Mutating a nanobody against a Bacteroides glutamine amidotransferase

The surface this nanobody covers on a glutamine amidotransferase from Bacteroides consists mostly of loops, with short pieces of strand and helix. It is largely polar, with a few aromatic and aliphatic side chains among the charged ones. Every structure and binding change described here is a computational prediction, not an experimental observation.

The target sequence is: MKINLLVCDWFEGTLPEFLTSFPELFYNLFDSVSATPSTYQLYDVQKGELPDKLETNELYLISGSRAGAYEQDGWIDNLRHFIRRAHRLQIKMVGICFGHQLIAQALGGKVELSPKGWGAGIRSSKVVLPRAETYFTGGEMRLFYNHNDQVVQLPAEAERIATSDFCENEGFVVGRHILCFQGHPEYTAAFAQHLLDSAHDVSPEVLKRAHDSILRDDAMGREAARWMMNLG

The starting nanobody is: QLQLQESGPGLVKPSETLSLTCTVSGGSVNSVHYSWGWIRQPPGKGLEWIGHIYYKDITRYNPSLENRVTISVDTSKNQFSLKLSSVTAADTAVYYCARKGNNNPVSDHRGQGTLVTVSS

The two are predicted to dock like this:
Amino acid sequence: MKINLLVCDWFEGTLPEFLTSFPELFYNLFDSVSATPSTYQLYDVQKGELPDKLETNELYLISGSRAGAYEQDGWIDNLRHFIRRAHRLQIKMVGICFGHQLIAQALGGKVELSPKGWGAGIRSSKVVLPRAETYFTGGEMRLFYNHNDQVVQLPAEAERIATSDFCENEGFVVGRHILCFQGHPEYTAAFAQHLLDSAHDVSPEVLKRAHDSILRDDAMGREAARWMMNLG
Amino acid sequence: QLQLQESGPGLVKPSETLSLTCTVSGGSVNSVHYSWGWIRQPPGKGLEWIGHIYYKDITRYNPSLENRVTISVDTSKNQFSLKLSSVTAADTAVYYCARKGNNNPVSDHRGQGTLVTVSS
Repeated sequence: MKINLLVCDWFEGTLPEFLTSFPELFYNLFDSVSATPSTYQLYDVQKGELPDKLETNELYLISGSRAGAYEQDGWIDNLRHFIRRAHRLQIKMVGICFGHQLIAQALGGKVELSPKGWGAGIRSSKVVLPRAETYFTGGEMRLFYNHNDQVVQLPAEAERIATSDFCENEGFVVGRHILCFQGHPEYTAAFAQHLLDSAHDVSPEVLKRAHDSILRDDAMGREAARWMMNLG
Repeated sequence: QLQLQESGPGLVKPSETLSLTCTVSGGSVNSVHYSWGWIRQPPGKGLEWIGHIYYKDITRYNPSLENRVTISVDTSKNQFSLKLSSVTAADTAVYYCARKGNNNPVSDHRGQGTLVTVSS
């Protein structure tokens, strides 16, 4: 499959030494769930790169970012326009963390800073969408998290995938072509631990719980990736 | 170019209030994109997060300090401040003001730091 990675942050200067680049997390994730290697096209979204031609047989993934989905920067506004165009054309689109939030906002939802604080480590949520149970068997979704904002109102067209007391909208779908997660299917335990080791804006209690959760190493990133590969 | 400069007394007596100001130049404290906060480093120890103030005056404080700490913004002077009440010798540290993106757990700019000693 050809996967178009719309890279919304490169995390230059903050990556662990075991990673060459941020997109490598996605290469490792998708290649772990496919019998045949995928091909990848990268777009540096902050520099204004976006696909001109959209293909119905390709996947377009919007990555996480340290930016807020409610920001009015030119590259974010251009990305909102791309999202609306891709949706009108029923293009297969995935949103991760910032991408989940921006897709929600672009399609009529609402994103805000959460009063519940920072979401970190591996967290569990209850699956509430029947067709999601094909991938998250047992009715539970566990992903790595690293977010301060939340989707507080879904688009009218959206259906919620999963929910928890901490985060009402842990993921959503729109039709058969849009799939979004607040969590990070691409994170590994090593990468999540690296992020926690450098965090300064997270309470010690949250960091402790996040650290302990990472040691369980029970995130379901591959299950999420199998769904992404079968979108449509 | 964004610059952050701490100012305030370097010596504070026990039980009194530590008060610091951070002056921001090359940017606005009234930005929806950023939060403004304080970090400290006690002698021989690692960095300790104190708290941040976000847009719409949302504050988040380290639970170990929250009963003693107030962070506020003065948009007219382009400054933000820290008040830490009822100080003890344990509050002796180098204090840094900092900026971070709202969704970034790590500050992207930090002042040079100012040593505050709590001593009789």

Numbering is sequential along each chain, with no antibody scheme applied. Each design mutates the running best, initially the starting nanobody.

What does R60T do in CDR2, where the binder's Arg60 hydrogen-bonds to the target's Asn148 and Ser114 backbone and rests against Gly117? It is predicted to diminish binding and is dropped. No reliable pose emerges, but threonine is probably too short to reach those partners.

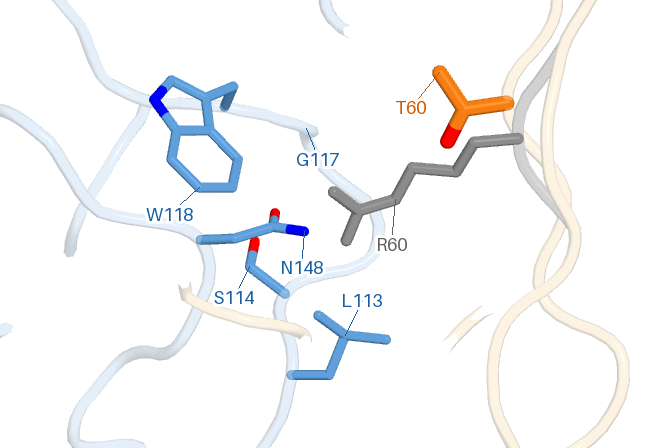
R60T is shown near target Ser114, Gly117 and Asn148, with the old side chain gray, the new one orange and target residues blue. These views use one predicted model apiece and draw its polar contacts as dashes; the description keeps to bonds found in a majority of the models.

The binder's Asn104, in CDR3, lies against target Arg66, so how does the hydrophobic N104I fare? Predicted affinity is lower, and asparagine stays. The complex cannot be modelled with confidence; isoleucine's branching next to the backbone may suit this loop poorly.

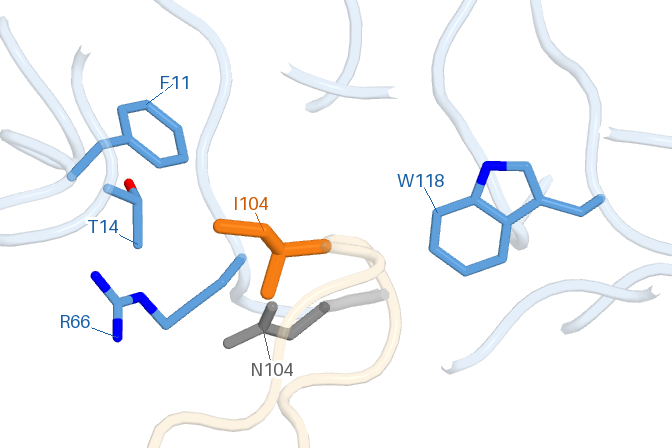
N104I is shown near target Phe11, Arg66 and Trp118.

What about Y55F with N103G? The binder's Tyr55 in CDR2 touches target Leu113, while its Asn103 in CDR3 touches target Arg66 and hydrogen-bonds to Ala67 and Asp149. The pair is predicted to be damaging and is discarded, with no dependable pose. Losing the asparagine's hydrogen bonds is a plausible cause, but neither mutation is tested alone.

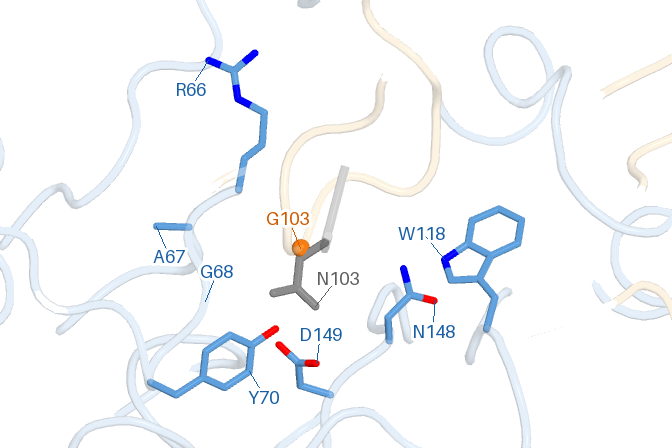
N103G is shown near target Arg66, Ala67 and Asp149.

How do K100L and P105G work together in CDR3? The binder's Lys100 touches target Asp201, and its Pro105 meets target Trp118 and Ala199 while sharing a backbone hydrogen bond with Asp201. This design is predicted to bind more tightly and becomes the running best. The nanobody shifts: Leu100 meets target Asn148, and Gly105 only grazes the surface. Binder His33 moves from target Glu71 to Tyr70, and binder Ile39 gains contact with target Asp201 as binder His52 loses its hold. The new seating may explain the gain, which cannot be assigned to either mutation.

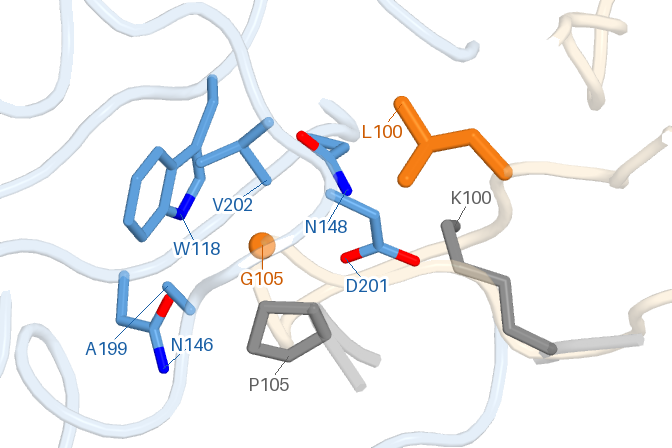
K100L and P105G are shown near target Trp118, Asn148 and Asp201.

What follows from S35K in CDR1, where the binder's Ser35 just brushes target Leu113? It is predicted to be very harmful, so serine remains. No trustworthy pose results, and a long, charged side chain may simply lack room here.

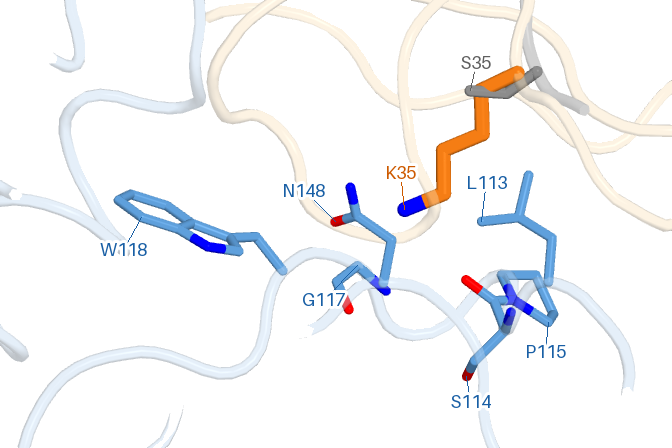
S35K is laid onto the earlier design's pose, near target Leu113, Trp118 and Asn148.

The binder's Val106 in CDR3 skims target Ser198, Ala199, Asp201 and Val202, so what does V106T change? It is predicted to boost binding and is carried forward. Threonine also makes little contact, but binder Asn102 gains hydrogen bonds to target Tyr70 and the backbones of Asn148 and Asp149. A polar residue of similar shape may help indirectly, by settling the loop.

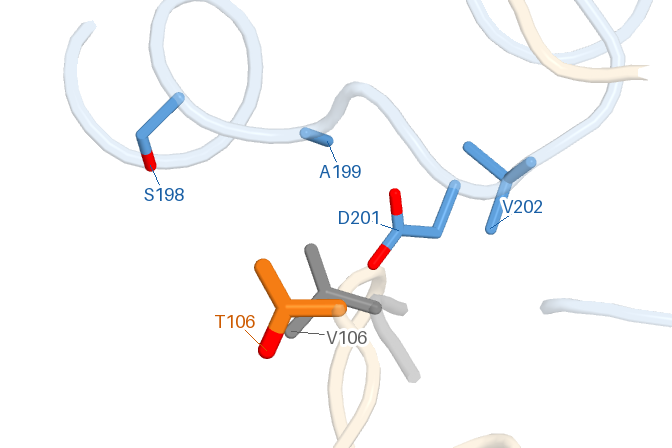
V106T is shown near target Ser198, Ala199 and Asp201.

What happens with G101R, given that the binder's Gly101 in CDR3 hydrogen-bonds through its backbone to target Asn148? Predicted affinity is far lower, and glycine is kept. The pose is uncertain, but arginine probably crowds a loop that runs close to the target.

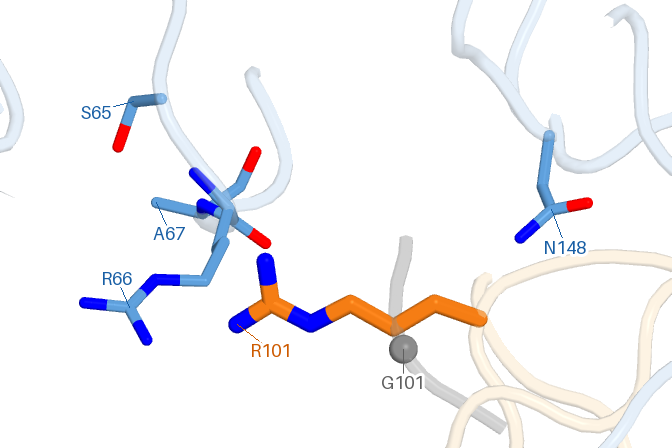
G101R is laid onto the earlier design's pose, near target Arg66, Ala67 and Asn148.

How does H33Q fare in CDR1, where the binder's His33 leans on target Tyr70 and hydrogen-bonds to it through the backbone? The design is predicted to bind more weakly and is set aside. Glutamine keeps both interactions, so the contacts do not explain the loss.

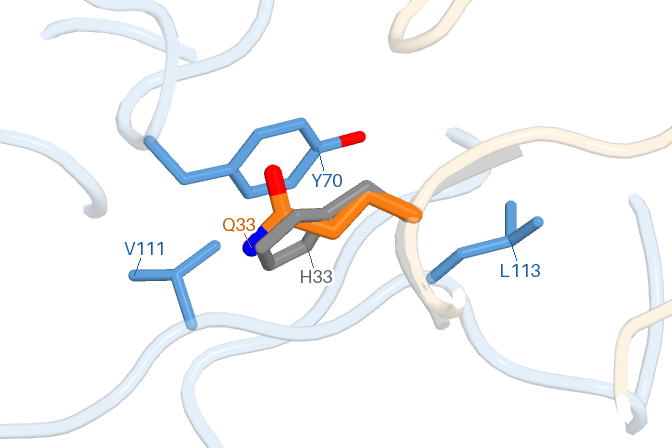
H33Q is shown near target Tyr70, Val111 and Leu113.

The binder's Ser107 in CDR3 hydrogen-bonds to target Asp201 through both backbone and side chain, so what does S107D do? It is predicted to be harmful and is not kept. The new aspartate sits against Asp201 without those bonds, and the two negative charges likely repel. Contacts elsewhere in CDR3 also rearrange.

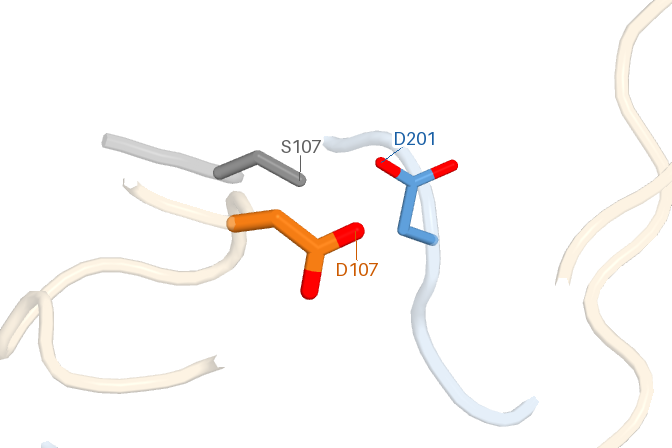
S107D is shown beside target Asp201.

What comes of N104Y, now that the binder's Asn104 touches target Arg66 and hydrogen-bonds through its backbone to Asn148? It is predicted to be tolerated, with binding about unchanged, and the running best stands. Tyrosine keeps both interactions and adds target Phe11 and Asn146, but binder Asn102 loses hydrogen bonds, perhaps cancelling the benefit. Unlike isoleucine, tyrosine does not branch next to the backbone, which may be why it fits.

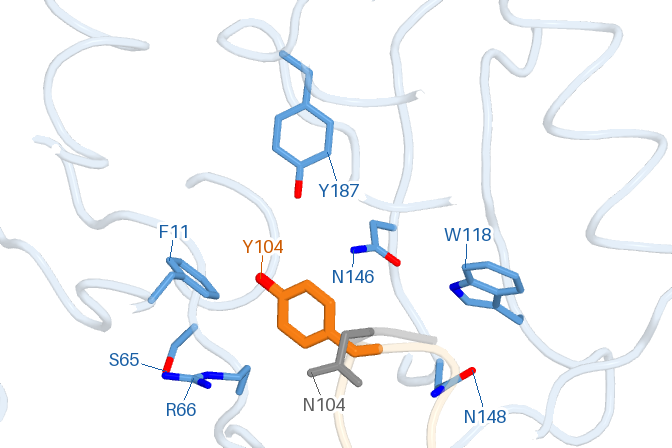
N104Y is shown near target Phe11, Arg66, Asn146 and Asn148.

What is the effect of H52K in CDR2, where the binder's His52 only just reaches target Asp201? It is predicted to diminish binding sharply, so histidine stays. No reliable pose is found; lysine may disrupt local packing more than a nearby negative charge can repay.

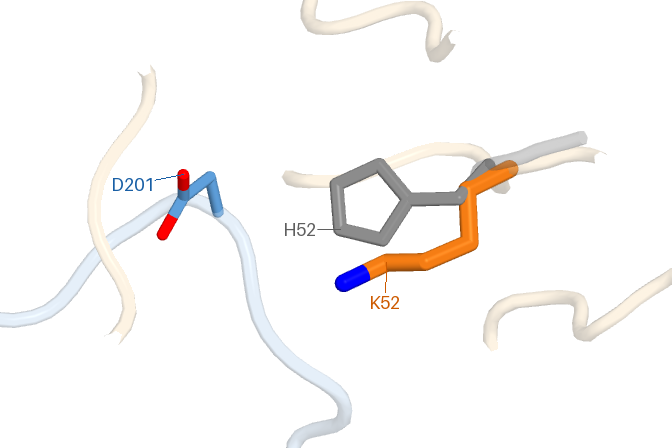
H52K is shown beside target Asp201.

With the binder's Arg60 now resting on target Lys116 and Gly117, how does R60W compare? Predicted affinity is lower, and arginine is retained. Tryptophan contacts target Pro115 instead, while binder Tyr54 gains a hydrogen bond to the target's Leu113 backbone. Together with R60T, this suggests the position favors a long, flexible, polar side chain.

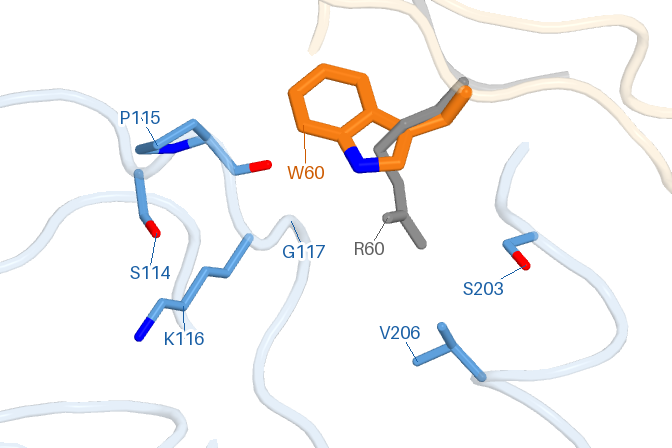
R60W is shown near target Pro115, Lys116 and Gly117.

What if H33R accompanies I58L, when the binder's His33 contacts target Tyr70 and its Ile58, in CDR2, contacts target Pro115? The combination is predicted to be severely damaging and is dropped. Either mutation could spoil the fit against a target ring, but with no dependable pose or separate tests, the cause remains open.

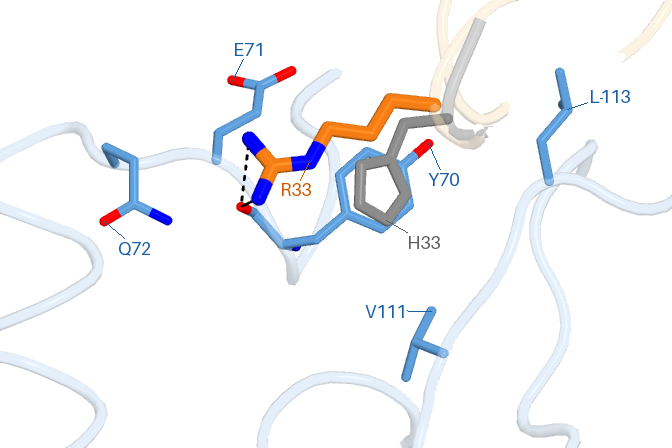
H33R is shown near target Tyr70, Glu71 and Leu113.

What does the reversal G105P do, given that the binder's Gly105 only brushes target Trp118 and nearby residues? It is predicted to be advantageous and joins the running best. Proline sits against Trp118, binder Val32 gains a backbone hydrogen bond with target Leu113, and CDR3 trades several contacts. The ring probably stiffens the loop while covering the tryptophan. This hints that K100L drove the earlier paired gain, although the background now differs.

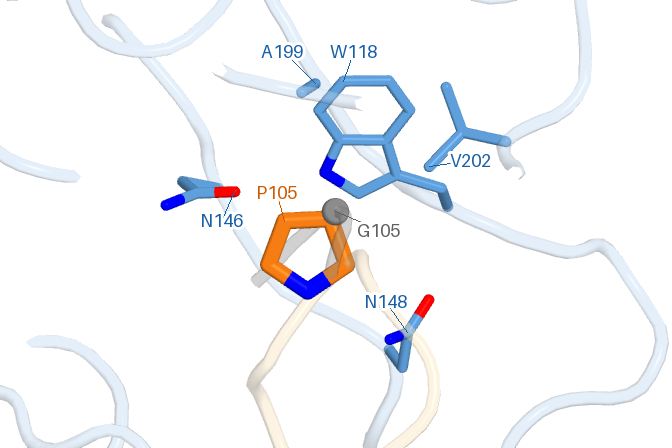
G105P is shown near target Trp118, Asn146 and Ala199.

How does N102D fare, when the binder's Asn102 touches target Arg66 and Ala67, hydrogen-bonds to Glu71, and bonds through its backbone to Asn148? The design is predicted to bind much more weakly and is discarded. Of those contacts, only the backbone bond survives, probably because target Glu71 repels the new negative charge.

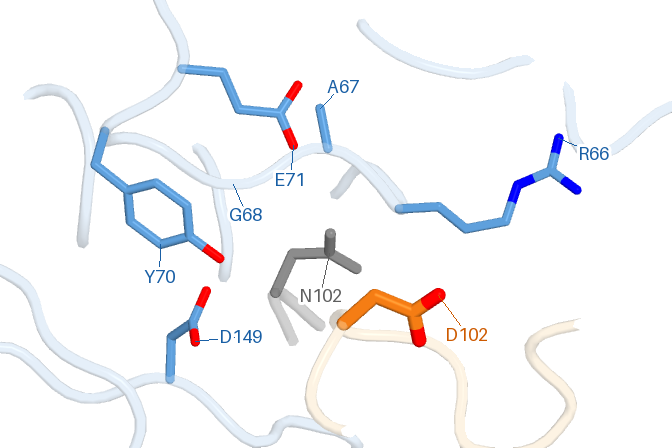
N102D is shown near target Arg66, Ala67, Glu71 and Asp149.

What about P105M, where the binder's proline lies against target Trp118? It is predicted to be highly damaging, and proline stays. Methionine keeps Trp118 and reaches target Asn146, Leu195 and Ala199, but binder Val32 loses target Glu112 and Leu113, and binder Trp49 loses target Pro204. The longer side chain may gain local contacts by unseating the nanobody elsewhere.

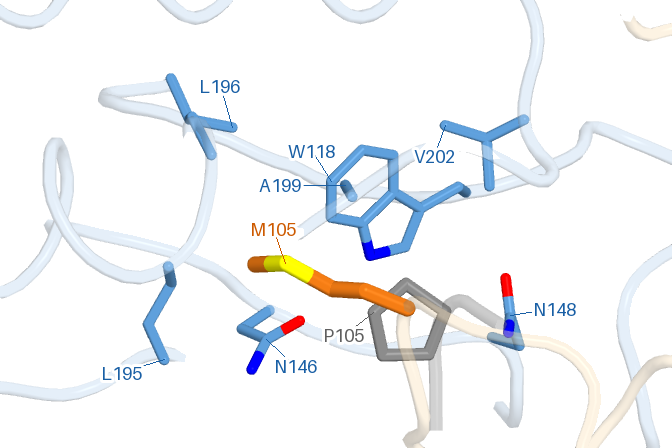
P105M is shown near target Trp118, Asn146, Leu195 and Ala199.

What results from N102G, which removes the side chain of binder Asn102, a residue contacting target Arg66, Ala67, Glu71 and Asn148? Predicted affinity is higher, and the mutation is kept. The glycine backbone hydrogen-bonds to target Tyr70 and Asn148, and binder Thr106 now rests on target Asp201. Glycine may let the loop place its backbone more favorably, without aspartate's charge.

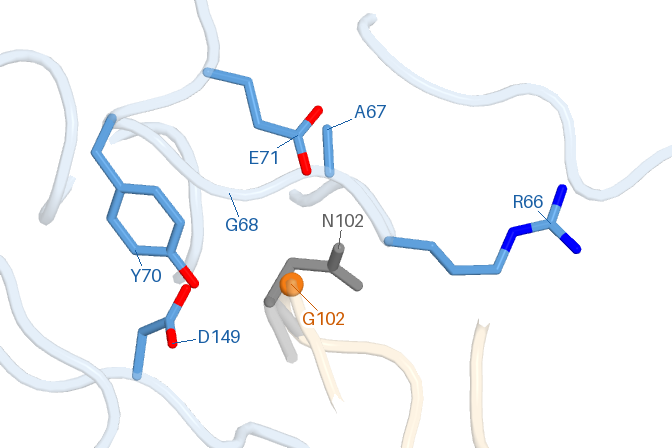
N102G is shown near target Arg66, Tyr70 and Glu71.

The best design overall carries K100L, N102G and V106T. Its interface is modelled with confidence, and its predicted affinity is far higher than the starting nanobody's.

Its sequence is: QLQLQESGPGLVKPSETLSLTCTVSGGSVNSVHYSWGWIRQPPGKGLEWIGHIYYKDITRYNPSLENRVTISVDTSKNQFSLKLSSVTAADTAVYYCARLGGNNPTSDHRGQGTLVTVSS

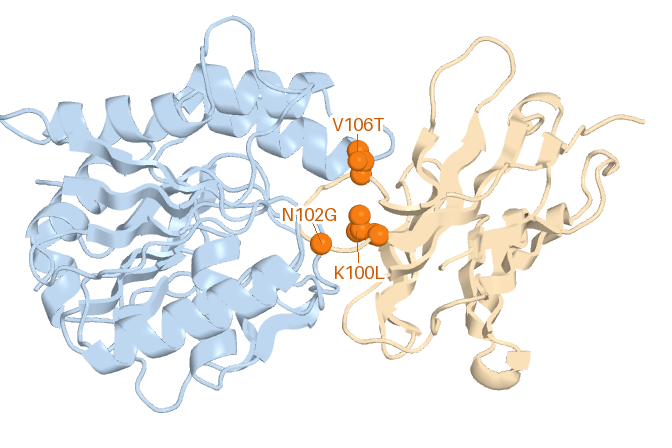
The final complex is shown with the target pale blue, the binder pale orange and the side chains that differ from the start as orange spheres.

The predictions favor a CDR3 that lays its backbone against the target's loops around Asn148. In the binder, that means glycine at 101 and 102, Asn103 hydrogen-bonding around target Ala67 and Asp149, compact proline at 105 against target Trp118, and small, polar residues at 106 and 107. Position 104 accepts asparagine or tyrosine, and leucine appears suitable at 100, though it is never tested alone.

Outside CDR3, the predictions favor binder His33 against target Tyr70 and the long, polar Arg60 reaching the target's Lys116 backbone. Binder Val32, Tyr54 and Ile58 cover the target from Glu112 to Pro115. Framework residues Ile39, Leu47 and Trp49 surround target Asp201, which forms a salt bridge with binder Arg110.

They disfavor aspartate at binder positions 102 and 107, beside the target's acidic residues, and long positive side chains at 35, 52 and 101. Isoleucine at 104 is also predicted to weaken binding, as is methionine at 105, even though it touches more of the target than proline does.